The target is a type II toxin-antitoxin system RelE/ParE family toxin from an unclassified Rhizobium.

Target sequence: MKVVLTLKAASDLRAINDYISLTDPNAALSIVRRLRASMRALGDMPERFSVLPGYEETGLRRRVEGNHLIIYEISLGRVYIVHVVHGASDLEALLRGRGREQPSDGG

Starting binder: MKYSKKEIKKIKKIIEKLEKAAEKMEGKPLTEDKRKFLDFLLSFKDNFKKAYKKKRITKKILNSMALAKELIKDFEDFLEE

Folding the sequences together gives this model.
Amino acid sequence: MKVVLTLKAASDLRAINDYISLTDPNAALSIVRRLRASMRALGDMPERFSVLPGYEETGLRRRVEGNHLIIYEISLGRVYIVHVVHGASDLEALLRGRGREQPSDGG
Amino acid sequence: MKYSKKEIKKIKKIIEKLEKAAEKMEGKPLTEDKRKFLDFLLSFKDNFKKAYKKKRITKKILNSMALAKELIKDFEDFLEE
Repeated sequence: MKVVLTLKAASDLRAINDYISLTDPNAALSIVRRLRASMRALGDMPERFSVLPGYEETGLRRRVEGNHLIIYEISLGRVYIVHVVHGASDLEALLRGRGREQPSDGG
Repeated sequence: MKYSKKEIKKIKKIIEKLEKAAEKMEGKPLTEDKRKFLDFLLSFKDNFKKAYKKKRITKKILNSMALAKELIKDFEDFLEE
């Protein structure tokens, strides 16, 4: 299955690379390489990883790679890498920035 | 030492790839998403040009070059439609 990197995910990768490279450039290189390899591997059996909890209706899924989460979706026979975030990140704030308005249902 | 003349050649080559990607799209109607992705790629170019002019390629620049090389491939696949 073809794996497509979205602009938001590409921007996330650059931010990760730049941030870590300031203090530990060898770690940055290793982390980014592993993230990209994990993204490419999603072309094989992409449904094997969990649906993202709390976002089930969106169809978003997650793959853990080290201390990061690869957020992706499967659509029209393709895998779209939507975001790459640190595991402690505020997913609600980040996913709202996709250009989709997400209802904040306070009741 | 390791990023002397060899790395200067590599950075020149990736700058040329970025410029060729932009030239290929010149005068063509781009969707907003493709244009934004192209602009994102071209934003690497300024840092690479500065490093080339100074002949000073840090490990951060080498890492950015490796990432940009991957992202150019993703952009080319995105354009292939």

All structures here were computed, and every effect on binding is a prediction from the modelled interface, not a measurement.

Step 1 made S43E, F44Q, N63F and S64Y in the binder. S43 hydrogen-bonded to target R14, F44 lay against it, and S64 grazed target N17 and D18. N63 touched target L29 and hydrogen-bonded to S21 and the P25 backbone. In summary, the prediction was a large setback. No reliable pose emerged, perhaps because aromatic rings crowded a patch suited to small polar groups.

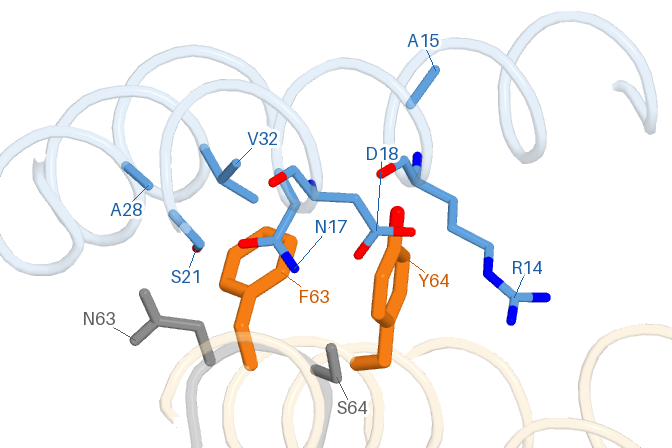
N63F and S64Y overlaid on the earlier pose near target N17, D18 and S21, with old side chains gray, new ones orange and target residues blue. In every panel, a dashed line is a polar contact in that particular model; a bond that most other predictions lack is treated as absent in the text.

Step 2 tried F40L, F44E, K60Y and N63F. On the target, F40 covered L7, A10, S11 and R14, while K60 rested on D18, S21 and L22. As a variant of the current lead, still the starting design, this was a far weaker predicted binder. Its placement was uncertain, and losing N63's hydrogen bonds may again have contributed.

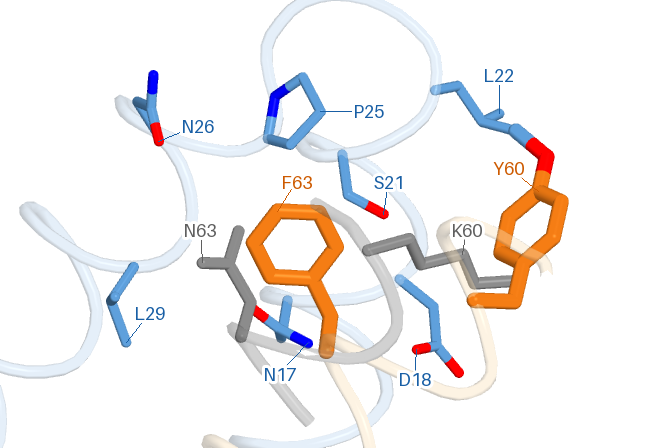
N63F and K60Y near target D18, S21 and P25.

Step 3 combined N63Q, S64N and D74E. D74, on the binder's third helix with the other two, touched target L5 and formed a salt bridge with R36. The modelled result was a steep regression, with no dependable pose. These substitutions were chemically mild, so side-chain length may matter along this helix.

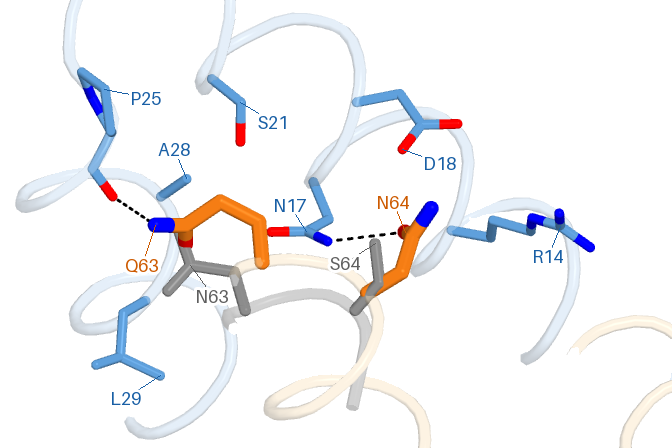
N63Q and S64N near target N17, S21 and P25.

Step 4 introduced F40M, D77F and E81D. Besides F40's patch, this involved D77's contact with target K2 and E81's salt bridge to target R78. The computed outcome was a large loss of binding. Docking was unresolved, though removing one acid and shortening another could have cost attraction to these basic residues.

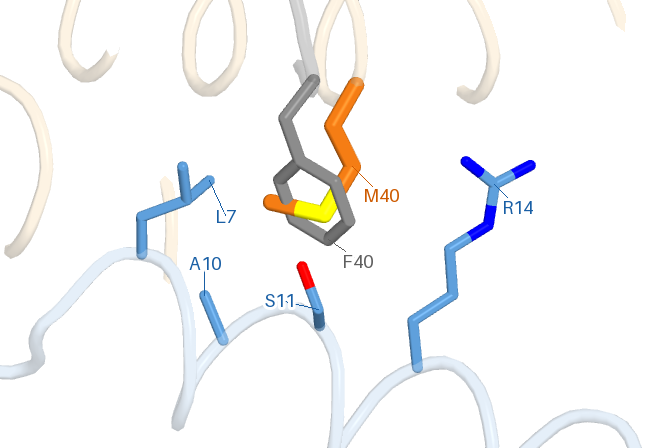
F40M near target L7, A10, S11 and R14.

Step 5 made F40L, F44Y, E80I and E81Q. Both phenylalanines met target R14, E80 skimmed target K2, and E81 paired with target R78. Relative to the current lead, the predicted association weakened sharply. Without a trustworthy pose, no single substitution could be blamed.

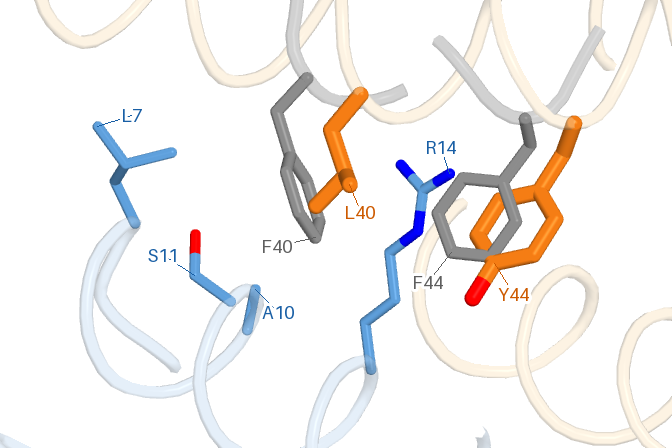
F40L and F44Y near target A10, S11 and R14.

Step 6 tested K36W, F40M, E70S and E81Y. K36 brushed target L7 beside F40, while E70 and E81 bridged to target R40 and R78. The prediction was a major setback. The binder found no clear position, leaving the cause open.

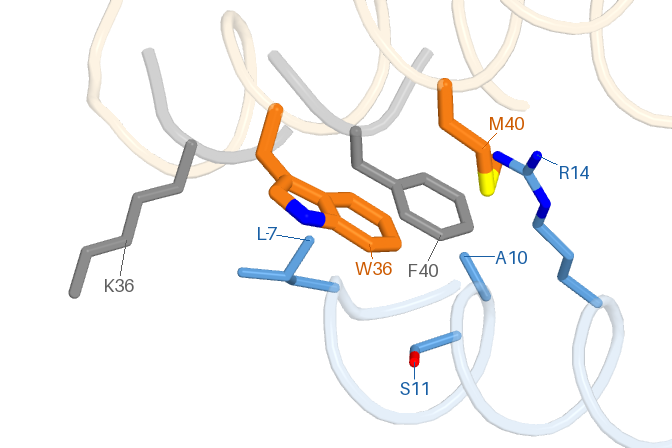
F40M and K36W near target L7 and A10.

Step 7 brought F40L, S64N, E70L and D74N. The two acids had paired with target R40 and R36, respectively. This variant was expected to bind far more weakly than the current lead. There was no credible pose, and neutralizing D74 beside an arginine was one plausible cost.

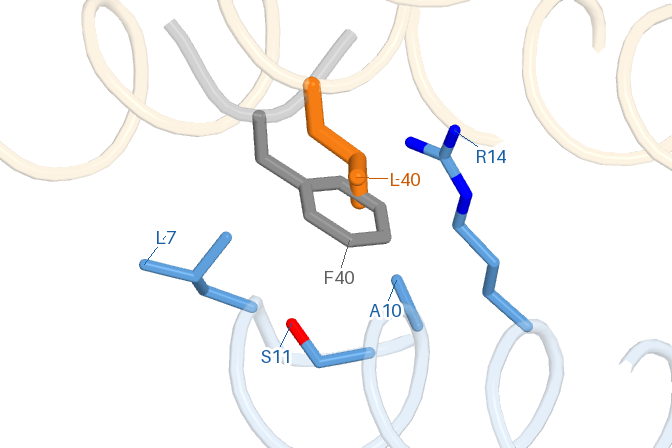
F40L near target L7, A10 and R14.

Step 8 applied K60Y, N63I and E81Q. K60 and N63 shared target S21, and E81 reached target R78. The model indicated a severe regression and no settled complex. Isoleucine cannot make asparagine's side-chain hydrogen bonds, which may explain part of it.

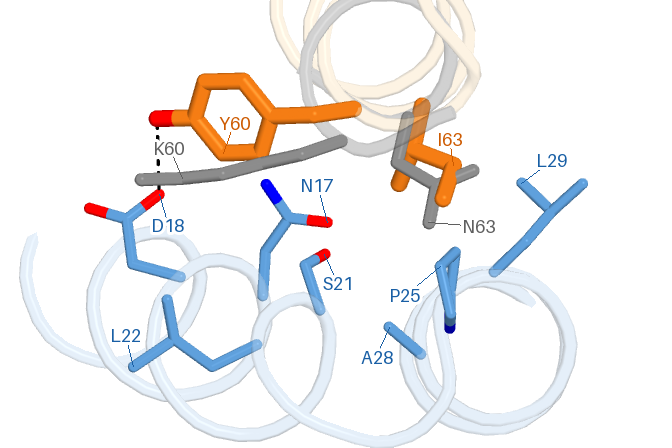
N63I and K60Y near target S21, L22 and P25.

Step 9 made F40I, F44Q, K60R and D77E, at positions facing target R14 (the first two), D18 and K2. The predicted outcome was a heavy loss of binding, with no reliable pose. Replacing both rings may have left too little nonpolar surface against the arginine's long side chain.

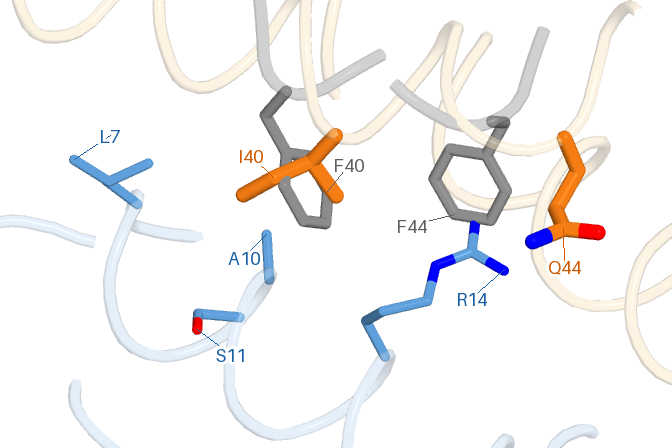
F40I and F44Q near target A10 and R14.

Step 10 paired S43D with E70G. S43 had hydrogen-bonded to target R14, and E70 had bridged to target R40. The modelled association strengthened, and this became the current lead. D43 formed a salt bridge with R14, and the G70 backbone hydrogen-bonded to target R36. Binder D74 and D77 took over R40, and S64 gained a hydrogen bond to target N17, although E81 lost its bridge to target R78. A charged partner for R14 plausibly helped, but neither substitution was tested alone.

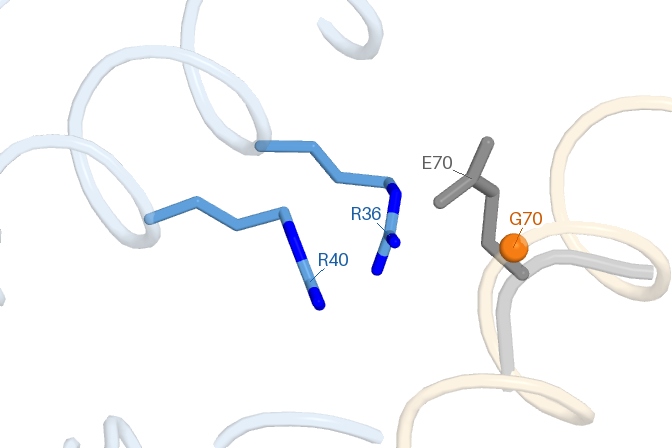
E70G near target R36 and R40.

Step 11 tried F37Y, F40L, N63D and L71G. F37 covered target T6, L7 and A10, with F40 and L71 also meeting A10, while N63 still held target S21 and P25. The prediction was a large setback, without a dependable pose. Adding a hydroxyl and deleting a leucine side chain probably disrupted the nonpolar cluster around A10.

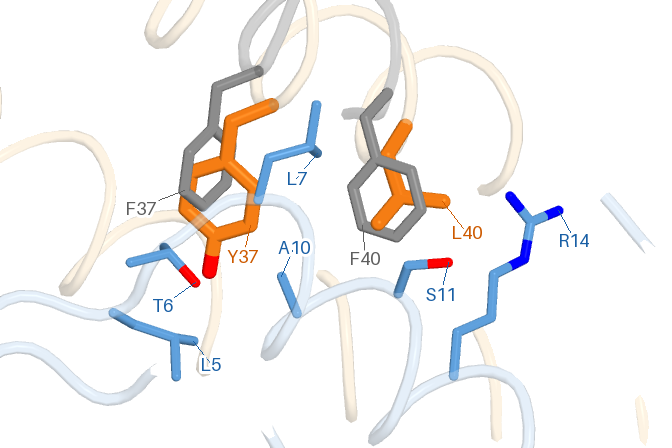
F40L and F37Y overlaid on the earlier pose near target T6, L7 and A10.

Step 12 combined K36Q, F40L and E81N. K36 and F40 both touched target L7, and E81 now lay against target R78 and Y80, hydrogen-bonding to the latter. This was a stronger predicted binder and became the current lead. Q36 kept L7, while L40 covered just A10 and R14. N81 reached target V4 and hydrogen-bonded to R78 and, through backbone, to Y80. Binder D77 paired with target K2, while the bridges to R40 and G70's hydrogen bond disappeared. The terminal asparagine may have fitted the target's strands better. F40L was evidently tolerable here, so it alone probably did not explain the earlier losses.

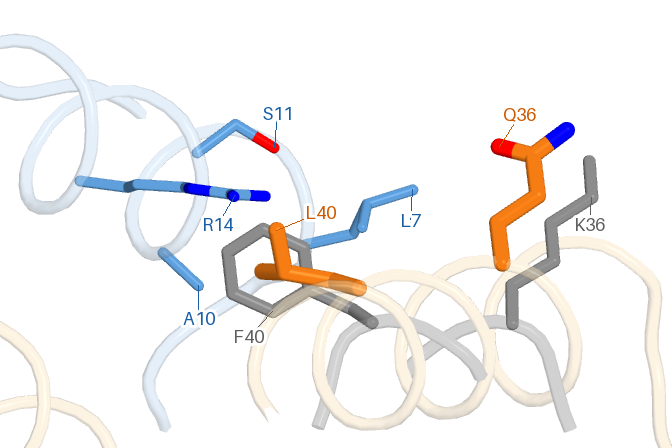
F40L and K36Q near target L7, A10 and R14.

Step 13 made L40M, S64G and N81F. L40 sat on target A10 and R14, S64 bonded to N17, and N81 to R78 and Y80. The computed result was a steep regression. M40 kept the same partners, but G64 only grazed N17 and F81 had no lasting contact. Binder F75 picked up target L5 and M39, while F37 lost target L7 and L71 lost A10. The missing hydrogen bonds seemed the likeliest cause.

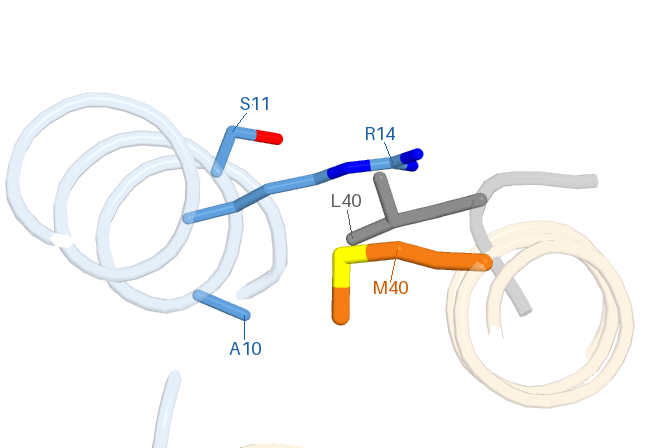
L40M near target A10, S11 and R14.

Step 14 introduced N63S, L67H, D74E and N81Y. L67 nestled against target L13, R14 and N17, and the others engaged target S21, R36 and R78, respectively. The predicted outcome was a large loss of binding, with placement unresolved. Polar histidine may have suited the central leucine's site poorly.

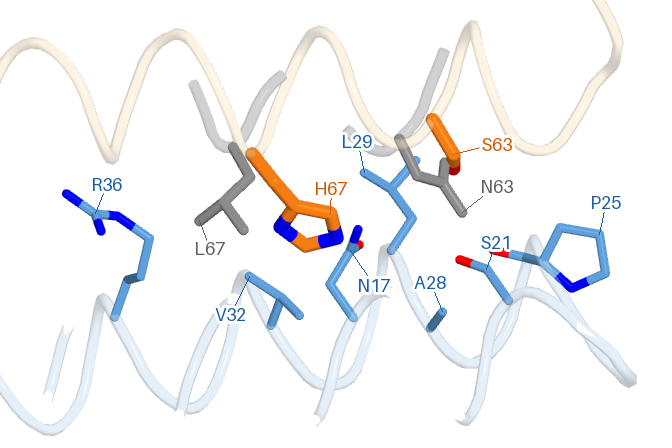
L67H and N63S overlaid on the earlier pose near target N17, S21 and P25.

Step 15 tested D33E and L79V. D33 skimmed target L7, and L79 had no consistent partner. The modelled association was essentially unaltered, and the current lead stayed. E33 settled against L7 and binder F78 met target V4, but S64's hydrogen bond to target N17 vanished. Small gains and losses may have cancelled.

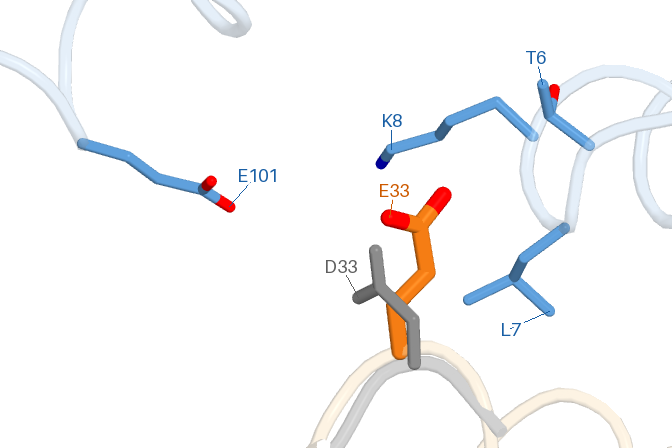
D33E near target T6, L7 and K8.

Step 16 paired N47E with N81W. N47 lightly touched target R14, and N81 bonded to target R78 and Y80. The prediction was a setback. E47 bridged to R14 but sat near the like-charged target D18, which also paired with binder K60. W81 only brushed R78 and Y80. Repulsion and lost hydrogen bonds probably outweighed the new salt bridges.

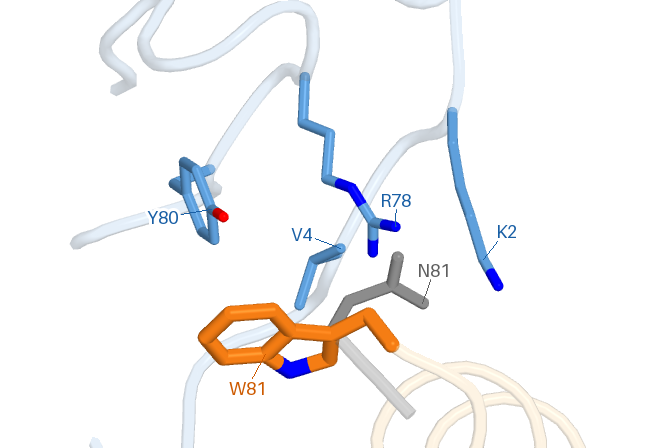
N81W near target V4, R78 and Y80.

Step 17 made F44V and S64N, where F44 rested on target R14 and S64 bonded to target N17. This was a far weaker predicted binder than the current lead, with no credible pose. Valine may have been too short to cover the arginine, or asparagine too large for serine's place.

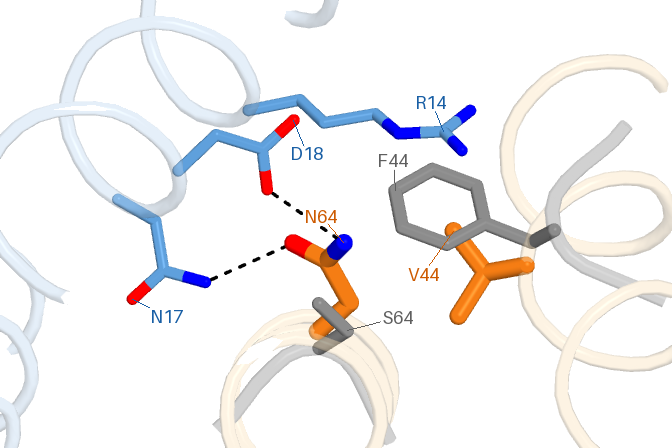
S64N and F44V near target R14, N17 and D18.

Step 18 tried L40R, F44R, K60V and N81D. L40 and F44 flanked target R14, K60 touched target D18 and S21, and N81 held target R78. The model gave a severe regression and no stable placement. Arginines on either side of R14 would likely repel it.

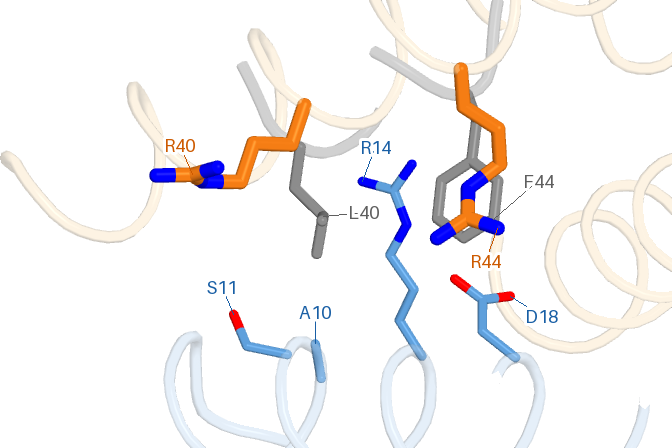
L40R and F44R overlaid on the earlier pose near target A10 and R14.

Step 19 combined M1G, K60L, A66E and D77E. M1 had no persistent contact, K60 lay on target D18 and S21, A66 grazed target L29, and D77 bridged to target K2. The predicted outcome was a gain in binding, and the variant was kept. G1 stayed uninvolved, L60 and E77 retained their predecessors' partners, and E66 added a salt bridge to target R33. That bridge was the most plausible source of the gain, though it was not isolated.

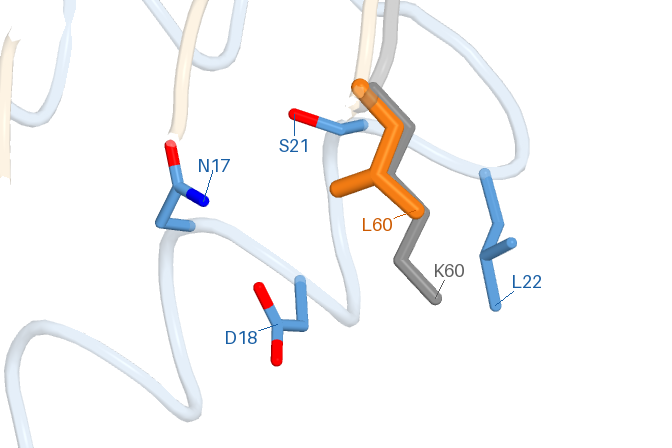
K60L near target D18, S21 and L22.

That variant was the best overall, with a confidently modelled interface and far better predicted binding than the start. It carried M1G, K36Q, F40L, S43D, K60L, A66E, E70G, D77E and E81N.

Final binder: GKYSKKEIKKIKKIIEKLEKAAEKMEGKPLTEDKRQFLDLLLDFKDNFKKAYKKKRITKLILNSMELAKGLIKDFEEFLEN

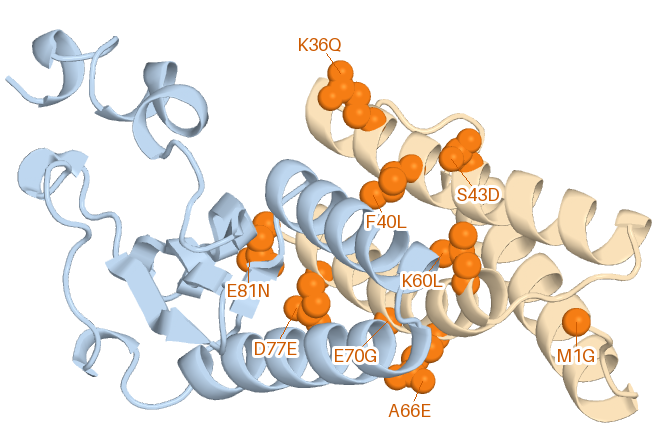
The final complex, with the target pale blue, the binder pale orange and side chains that differ from the start as orange spheres.

For this target, the predictions favor a nonpolar core of binder F37, L40, F44, L67 and L71 over target L7, A10, L13 and the stalk of R14. Around it they favor acids facing basic target residues: D43 at R14, E66 at R33, D74 at R36 and E77 at K2. They also favor compact hydrogen-bonding side chains, with N63 at target S21 and P25, S64 at N17, and N81 at R78.

They argue against positive charge beside target R14, an acid crowding target D18, aromatic rings at binder position 81, and replacing binder F44, N63, S64 or D74. Every step changed several residues together, so these preferences remain inferences from combinations.